These notes follow one computational attempt to improve a nanobody, a small single-domain antibody fragment, against a bacterial protein. The target is a DUF3558 domain-containing protein from Pseudonocardiaceae; the sequence below may be only one domain of it.

Target sequence: MDGRLRRTAPLAALVAGVFLLSACGGGDAASEETSKRLPEGNDACELLEQGAAATALGVSDVEVTPSGFQCDFRAVDGFAGANVIRGQAMDAMATGEEVDLEGTPGTRLEGAGESSCGVGVTLDPDDEAQQFAVIANSDTSDDAKDPCTLSDDVAQAVLNGLPE

The site combined several surfaces. A loop and short helix supplied A89, M90, D91, A92 and M93, mostly small or greasy. Neighboring strands supplied Q70, D72, R74, N83, I135 and N137, which are more polar, with F69 close by. Acidic E110 and E128 sat in loops. A binder here had to satisfy greasy patches, charges and exposed backbone together.

Starting binder sequence: EVQLVESGGGLVQPGGSLRLSCAASGGTYDLRHVGWFRQAPGKEREFVAAINRELGITAYADSVKGRFTISADNSKNTAYLQMNSLKPEDTAVYYCAKMSGFRFDDWGQGTLVTVSS

The two are predicted to dock like this:
């Protein structure tokens, strides 16, 4: 999200000097690149270890429920949890808002209500299998963690565990 | 509780078309995010298409882009998959599913599509 783009007055009522693009070759060449890859296959539970999921959710332990391209991680005590989904099944839930996962770009996903939120991560735009999503929900208490923070923390935990 | 029932499968020649339907019944109709998946013999279930009814956004697997179109009719509690230019590799059992809370948990029984000359 960039709300600062037109700070500069387009005052370039400048003299001619603007002819050449002076657009130095570095302007938009700094594309963010990741070498991380999801392991082959379709098993979502391979993407996140039980202990890393519990840490990311801020809970003491989770129950892991495998379901092929999806893997559910649920607090054993409380209601917080996250579902990790391989592939593009969640692409239609993208809101268009960008998310930054410590330098890895992500996309905000619509959750299933006020206590849920998601994030999608594309590791290789040319390989539809090289993407995953996280949908997380929080507890309903007043001090419950923000569900978008939960989804982003779980996605970060997935990224941190991936080989280069 | 919602029940999903697929229909519209059958035998069709290569290059032909079929329209699959996914009707939802029972309970509150909440198909904000509906997807179609397919499973060929001996293969894992794979994603085909999805629609977000609130945002109007669709997503398609690369293998079906330009040939398949997902849509929904809220007045009939039904989602559709229009399949054009069918190829033998599209032969599979097609399933619809909806996201129940945080994952795809509600699946239909499947409808068989066979593309063969």
């Amino acid at each position: 999200m960039d709300g600062r783009l037109r700070r500069t007055a387009p005052l370039a009522a400048l003299v001619a000097g603007v002819f050449l693009l002076s657009a130095c070759g570095g302007g938009d060449a700094a594309s963010e690149e990741t070498s991380k890859r999801l392991p082959e296959g379709n098993d979502a539970c391979e993407l996140l270890e039980q202990g890393a999921a519990a840490t990311a959710l801020g809970v003491s332990d989770v129950e892991v429920t495998p379901s092929g391209f999806q893997c559910d991680f649920r607090a054993v005590d409380g209601f917080a949890g996250a579902n990790v989904i391989r592939g593009q099944a969640m692409d239609a839930m993208a809101t268009g808002e960008e998310v930054d996962l410590e330098g890895t770009p992500g996309t905000r996903l619509e959750g299933a209500g006020e206590s849920s939120c998601g994030v999608g991560v594309t590791l290789d735009p040319d390989d539809e299998a090289q993407q995953f999503a996280v949908i997380a929900n929080s507890d309903t208490s007043d001090d419950a963690k923000d569900p978008c923070t939960l989804s982003d923390d779980v996605a970060q935990a997935v990224l941190n565990g991936l080989p280069e | 509780e919602v029940q999903l029932v697929e229909s519209g499968g059958g035998l069709v020649q290569p290059g032909g078309s079929l329209r699959l339907s996914c009707a939802a019944s029972g309970g509150t109709y909440d198909l904000r995010h509906v997807g179609w998946f397919r499973q060929a013999p001996g293969k894992e279930r794979e994603f085909v298409a999805a629609i977000n009814r609130e945002l109007g956004i669709t997503a398609y697997a690369d293998s079906v882009k330009g040939r398949f179109t997902i849509s929904a009719d809220n007045s009939k509690n039904t989602a559709y998959l229009q399949m054009n230019s069918l190829k033998p590799e599209d032969t599979a059992v097609y399933y619809c599913a909806k996201m129940s809370g945080f994952r795809f948990d509600d699946w239909g029984q499947g409808t068989l599509v066979t593309v063969s000359s």

Binder residues are numbered sequentially along this chain, not by an antibody scheme. The structures and the outcomes below are all model predictions, and no experiment has checked them. Each mutant was compared with the parent sequence, meaning the best design so far.

The first mutant carried H33L. H33 sits in CDR1, and in the parent sequence it packed on target M90 and M93. The swap was computed to be favorable. L33 kept both methionine contacts, while binder F102 gained one with A112 and N52 lost a hydrogen bond to E110. A plausible reason is that a greasy side chain suits two methionines better than a polar histidine. L33 was carried forward.

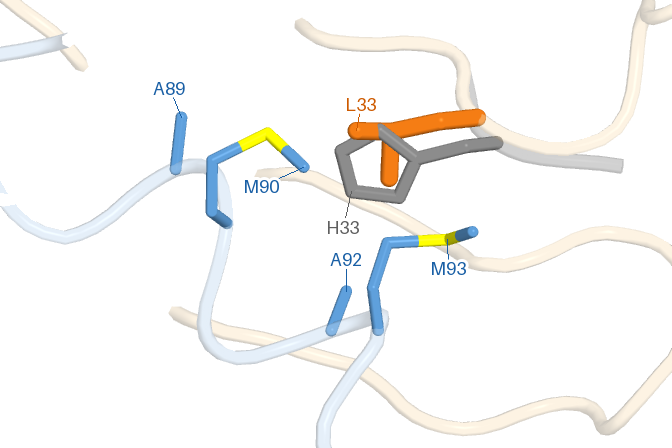
Close-up of H33L, with the old side chain in gray, the new one in orange and target residues A89, M90, A92 and M93 in blue. In every panel, a dashed line is a polar contact in that particular model; the text goes by what most predictions agree on, which may be fewer bonds.

The second mutant tested N52I in CDR2. N52 packed on A92 and M93, and its side chain hydrogen-bonded to the backbone of A92. The predicted effect was strongly negative, so the parent sequence stayed. I52 still packed on A92 and M93, but the hydrogen bond was gone. Isoleucine's side chain cannot form one, which probably left a polar part of the site unsatisfied.

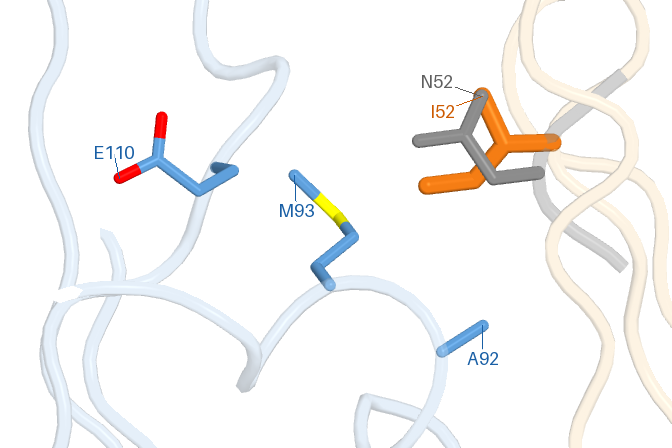
Close-up of N52I beside target residues A92, M93 and E110.

Next came M99Q in CDR3, where M99 packed on target M90. The modelled interface deteriorated badly, and the swap was dropped. The model could not place this mutant reliably, so no new contacts can be described. Glutamine is polar, and it probably made a poor partner for the greasy side chain of M90.

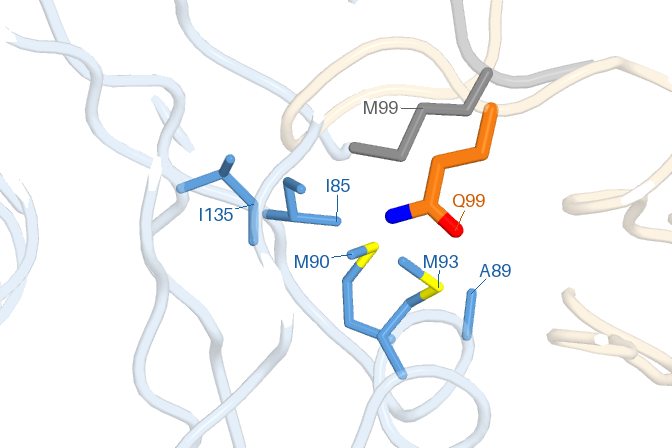
Close-up of M99Q, laid onto the earlier design's pose, with target residues I85, A89, M90, M93 and I135.

The next mutant joined R32Y + F104W. R32, in CDR1, used its side chain to hydrogen-bond to the backbone of G111. F104, in CDR3, packed on F69 and A89, and its own backbone hydrogen-bonded to Q70. The pair was computed to be favorable, and both swaps entered the parent sequence. Y32 held no steady target contact. W104 kept the earlier contacts and added packing on Q70 and M90. The larger aromatic surface of tryptophan may explain the gain, though the two swaps were never separated.

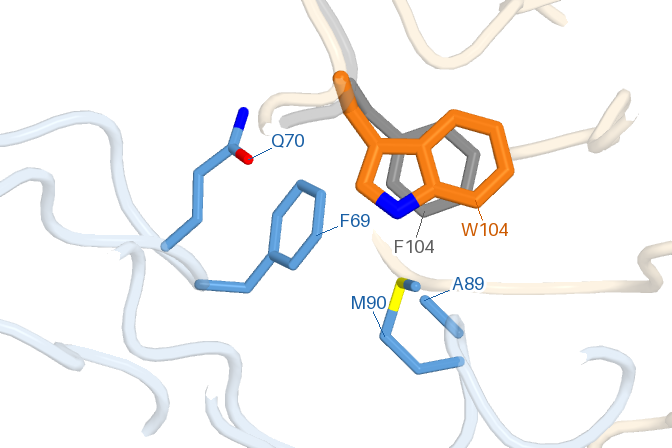
Close-up of F104W against target residues F69, Q70, A89 and M90.

Then L31T + T58G + R103N were tried together. L31 (CDR1) packed on M93 and A112, and T58 (CDR2) made only slight contact with A92. R103 (CDR3) packed on D72 and N83 and formed a salt bridge with D72. The predicted effect was strongly negative, and the parent sequence was kept. No dependable placement came out of the model. Asparagine carries no charge to pair with D72, which may have contributed, but the trio cannot be untangled.

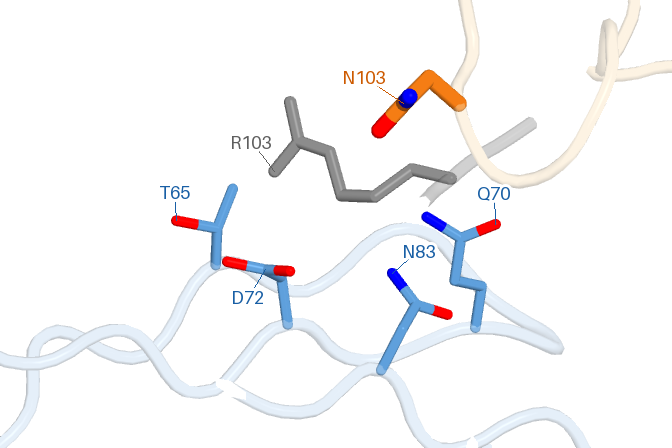
Close-up of R103N with target residues T65, Q70, D72 and N83.

The following mutant combined L33M + F102L + R103K. L33 packed on M90 and M93, and R103 held its salt bridge with D72. F102, in CDR3, packed on F79, A112, S116, I135 and N137, with a backbone hydrogen bond to N83. The modelled interface deteriorated sharply, so none of the swaps was kept. Again the binder could not be positioned with confidence. These were conservative changes, and lysine even keeps arginine's positive charge, so simple chemistry does not explain the size of the drop.

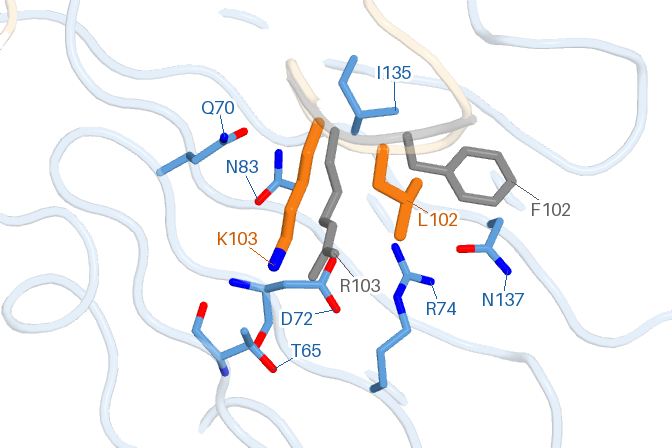
Close-up of F102L and R103K, laid onto the earlier design's pose, near target residues T65, Q70, D72, R74, N83, I135 and N137.

Another trio, L33F + N52H + R103L, changed three contact positions. L33 packed on M90 and M93, N52 packed on A92 and M93, and R103 packed on D72 and N83 while pairing with the charge of D72. The combination was computed to be strongly unfavorable, and the parent sequence stood. The modelled pose was too uncertain to read. Leucine cannot form a salt bridge with D72, a likely part of the loss, though the other two swaps may share the blame.

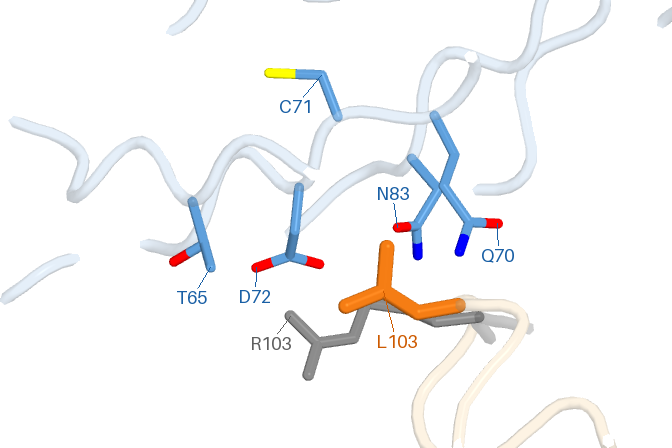
Close-up of R103L with target residues T65, Q70, C71, D72 and N83.

The next mutant carried Y29P + I57K + G101N. Y29 (CDR1) had no steady target contact, I57 (CDR2) packed on A92, and G101 (CDR3) only grazed A112. The predicted effect was positive, and all three swaps joined the parent sequence. K57 packed on A92 and A94, and its side chain hydrogen-bonded to the backbone of A94. P29 still had no steady contact, and N101 came only marginally near R74. Elsewhere L55 gained packing on E110, while F102 lost its contact with I135 and its backbone hydrogen bond to N83. The polar reach of lysine is a reasonable source of the gain, but no single swap was isolated.

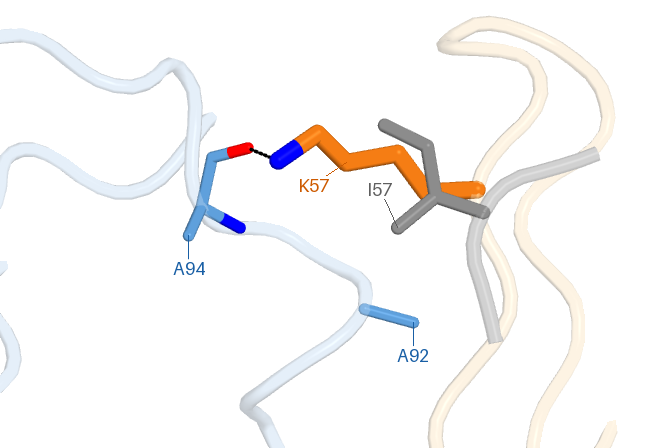
Close-up of I57K beside target residues A92 and A94.

R53T + F102R followed. R53, in CDR2, had no steady target contact, and F102 now packed on S116 and N137. The modelled interface was essentially unchanged, so the parent sequence was retained. T53 also stayed out of steady contact. R102 formed a salt bridge with D72, hydrogen-bonded to N137, regained the backbone hydrogen bond to N83, and packed on G81, A82, N83 and I135. Charge pairing with D72 may have made up for the lost aromatic ring.

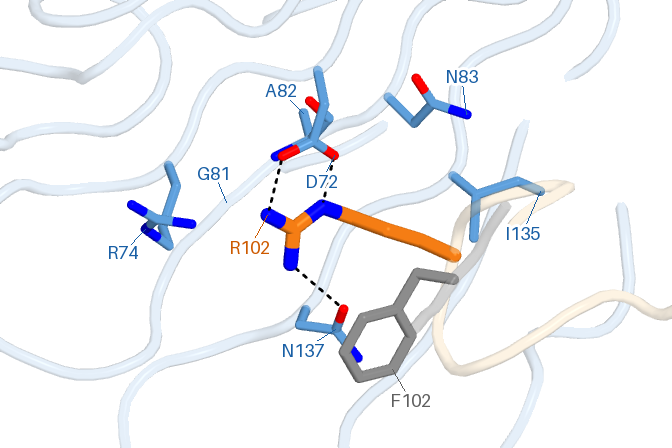
Close-up of F102R among target residues D72, R74, G81, A82, N83, I135 and N137.

The next mutant joined N52S + E54R + R103Y. N52 packed on A92 and hydrogen-bonded through its side chain to the A92 backbone and to E110. E54, in CDR2, sat near E110, a like charge. R103 packed on D72 and N83 and paired with D72, although R74 lay close by with the same charge. The predicted effect was negative, and the parent sequence stayed in place. S52 kept only its packing on A92. R54 gained a salt bridge with E110, and Y103 packed on Q70, D72 and N83 without a charge pair. The lost polar contacts at 52 and 103 may have outweighed the new one at 54.

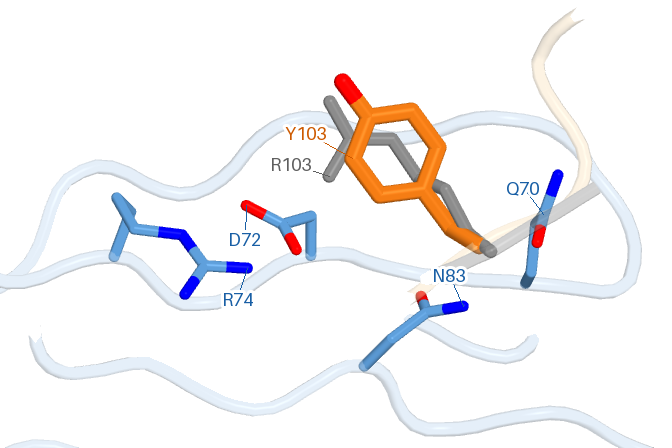
Close-up of R103Y with target residues Q70, D72, R74 and N83.

F102R was then tested alone, again replacing a phenylalanine that packed on S116 and N137. It was computed to be neither favorable nor unfavorable, and it was not carried forward. R102 again formed a salt bridge with D72, a hydrogen bond to N137 and a backbone hydrogen bond to N83, but it also lay near like-charged R74. Meanwhile R103 lost its own salt bridge with D72. One arginine seems to have replaced the other as partner to that aspartate, which would fit a flat result.

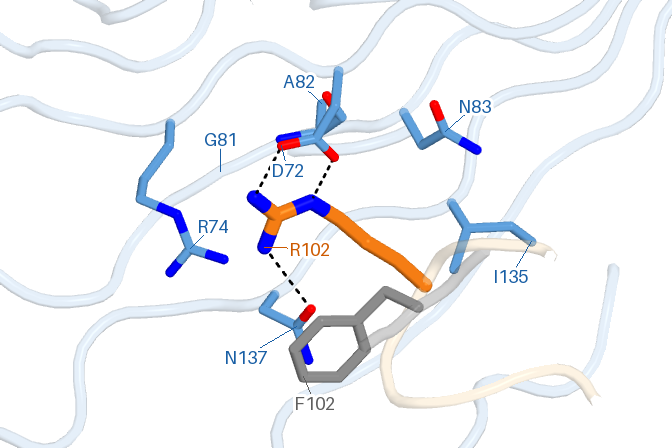
Close-up of F102R alone with target residues D72, R74, G81, A82, N83, I135 and N137.

Next, A50E + L55Q + K57N altered three CDR2 positions. A50 lightly brushed A92, L55 packed on M93 and E110, and K57 packed on A92 and A94 with its side-chain hydrogen bond to the A94 backbone. The modelled interface deteriorated greatly, and the parent sequence was kept. E50 packed on M90 and A92 and hydrogen-bonded to the backbone of D91 and A92. Q55 hydrogen-bonded to E110, and N57 kept only A92. The whole pose shifted, and F37 and F47 lost packing on A89. The bulk of glutamate in place of a small alanine may have driven the shift, though the trio leaves this open.

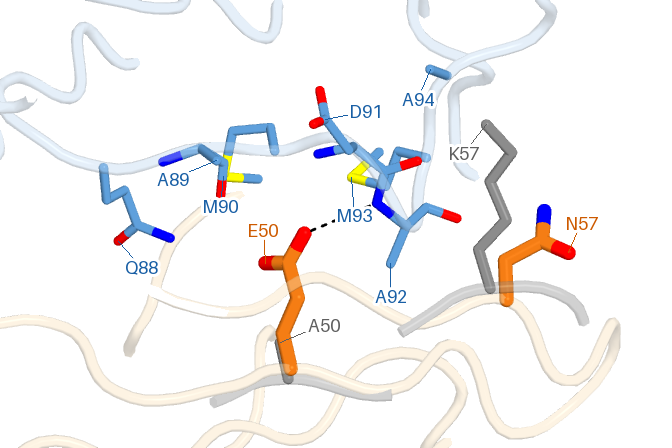
Close-up of A50E and K57N around target residues Q88, A89, M90, D91, A92, M93 and A94.

A59S was a single swap in CDR2, where A59 packed on D91 and A92. The predicted effect was close to zero, and the parent sequence did not change. S59 packed on D91 but no longer on A92. Serine is nearly as small as alanine, so it could probably fit without disturbing its surroundings.

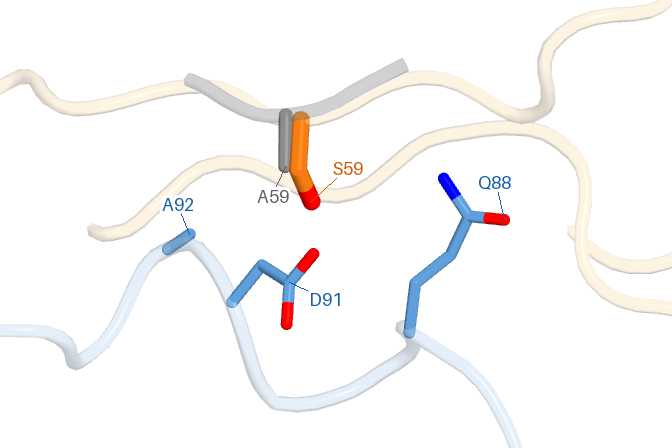
Close-up of A59S with target residues Q88, D91 and A92.

The next mutant paired K57T + F102R. K57 packed on A92 and A94 and hydrogen-bonded to the A94 backbone, and F102 packed on S116 and N137. The modelled interface neither improved nor deteriorated noticeably, so neither swap was adopted. T57 packed on T95, and its side chain hydrogen-bonded to the backbone of A92. R102 repeated its salt bridge with D72 and its hydrogen bonds to N83 and N137. Threonine can still hydrogen-bond, which may be why losing lysine cost little here.

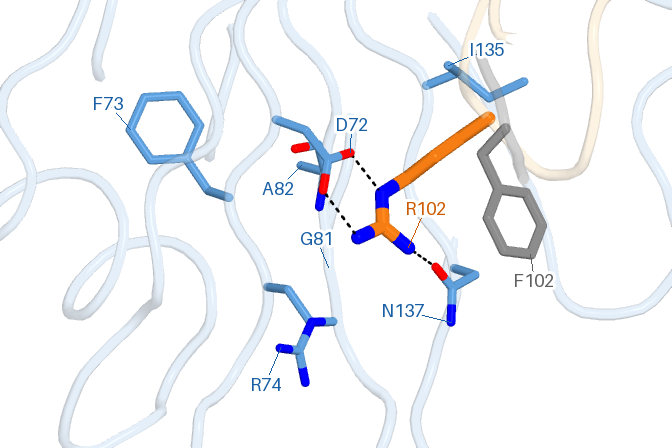
Close-up of F102R, from the pair with K57T, near target residues D72, F73, R74, G81, A82, I135 and N137.

M99F returned to the CDR3 methionine that packed on M90. It was computed to be about neutral, and M99 was retained. F99 kept M90 and added A112 and I135, but R103 lost its packing on D72 and N83, and W104 lost Q70. Phenylalanine is also greasy, so it could plausibly serve against M90, with gains and losses roughly balancing.

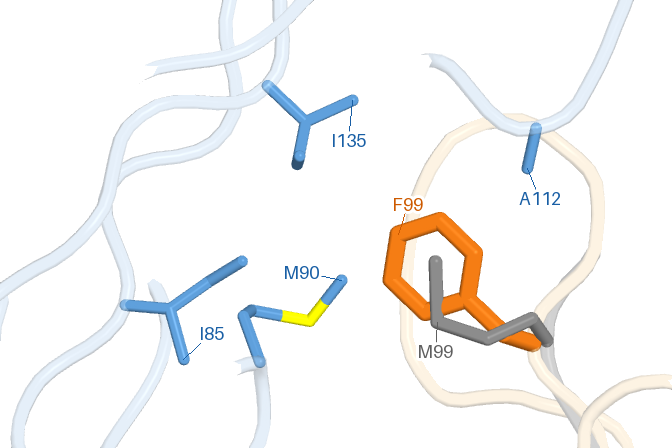
Close-up of M99F with target residues I85, M90, A112 and I135.

A59F + W104V came next. A59 packed on D91 and A92. W104 packed on F69, Q70, A89 and M90, with a backbone hydrogen bond to Q70. The pair was computed to be strongly unfavorable, and the parent sequence was retained. The binder settled in a different pose, in which F59 packed on M93 and V104 hardly met Q70. Valine offers far less surface than tryptophan, and phenylalanine is much bulkier than alanine; either change, or both, could have contributed.

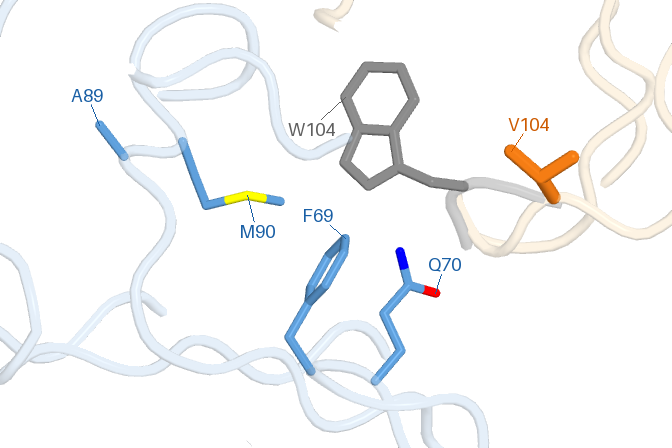
Close-up of W104V with target residues F69, Q70, A89 and M90.

E54R was then tried alone, replacing the glutamate that lay near like-charged E110. The predicted effect was negligible, and E54 stayed in the parent sequence. R54 packed on E110 and formed a salt bridge with it. Opposite charges should attract, yet the contacts do not show why this exchange brought no clear gain.

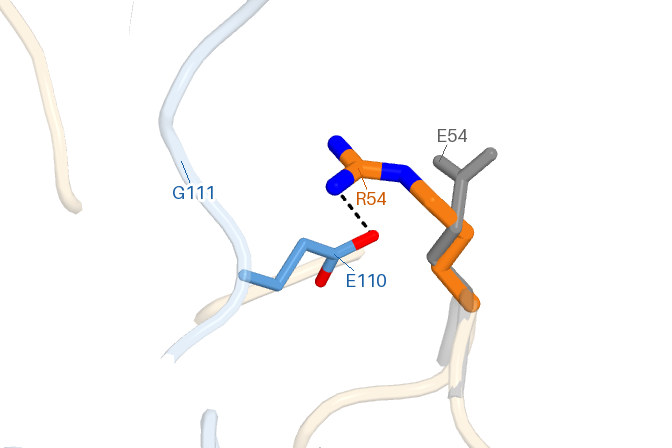
Close-up of E54R near target residues E110 and G111.

F102M + W104S changed two CDR3 neighbors. F102 packed on S116 and N137, while W104 covered F69, Q70, A89 and M90 and held its backbone hydrogen bond to Q70. The modelled interface deteriorated severely, and both swaps were rejected. The model gave no trustworthy arrangement for the complex. Serine is small and polar, so it probably could not replace tryptophan's broad greasy surface, but the share owed to F102M is unknown.

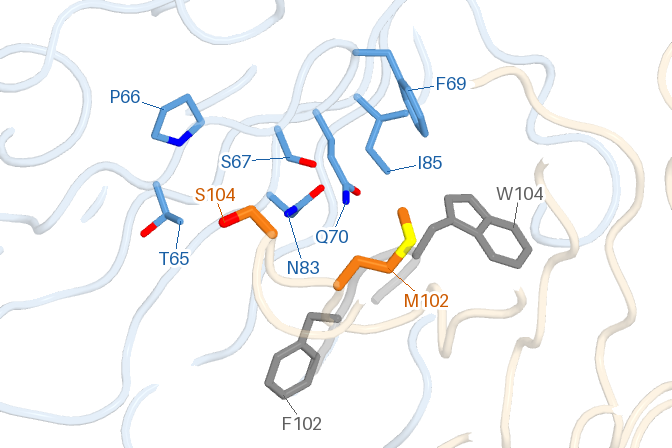
Close-up of F102M and W104S with target residues T65, P66, S67, F69, Q70, N83 and I85.

The best design overall was therefore the parent sequence that took shape with Y29P + I57K + G101N, on top of H33L and R32Y + F104W. It was computed to be far better than the starting binder, with a confidently modelled interface.

Final binder sequence: EVQLVESGGGLVQPGGSLRLSCAASGGTPDLYLVGWFRQAPGKEREFVAAINRELGKTAYADSVKGRFTISADNSKNTAYLQMNSLKPEDTAVYYCAKMSNFRWDDWGQGTLVTVSS

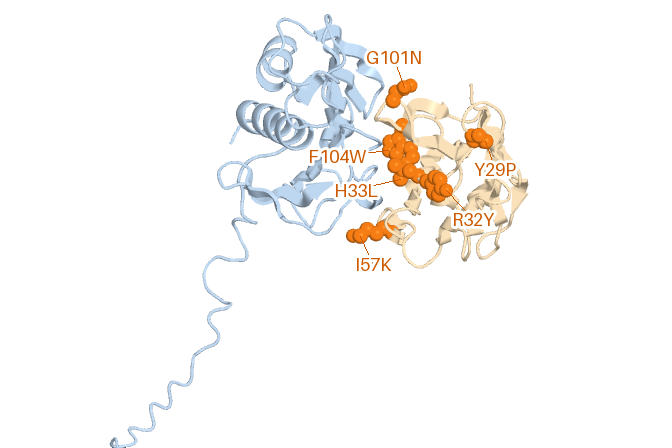
The whole final complex, with the target in pale blue, the binder in pale orange and the side chains that differ from the start as orange spheres.

Taken together, the predictions favor a binder that meets the M90 and M93 region with greasy side chains. Leucine at 33 was favored over histidine in a direct test; methionine and phenylalanine there appeared only in groups that failed. At 99, methionine and phenylalanine scored alike, while glutamine is best avoided. At 104, a broad aromatic is favored across F69, Q70, A89 and M90. Valine and serine fared badly there, though always alongside another swap.

Polar needs matter just as much. The predictions favor asparagine at 52, facing the A92 backbone and E110, and they speak clearly against isoleucine. Serine and histidine there were tested only in losing combinations. Arginine at 103 looks valuable beside D72, since every mutant that replaced it lost ground, but always with other changes present. Position 102 accepted either phenylalanine or arginine, whereas leucine and methionine came only with failing groups.

Other CDR2 positions look more forgiving. Lysine at 57 arrived in a favorable trio, and threonine seemed tolerable. Position 54 took either glutamate or arginine. Position 59 accepted alanine or serine, so a small residue is the safer choice, and bulk there or at 50 is a risk the predictions have not isolated. The general lesson is to match greasy with greasy and charge with opposite charge, and to leave the small, close-fitting positions small.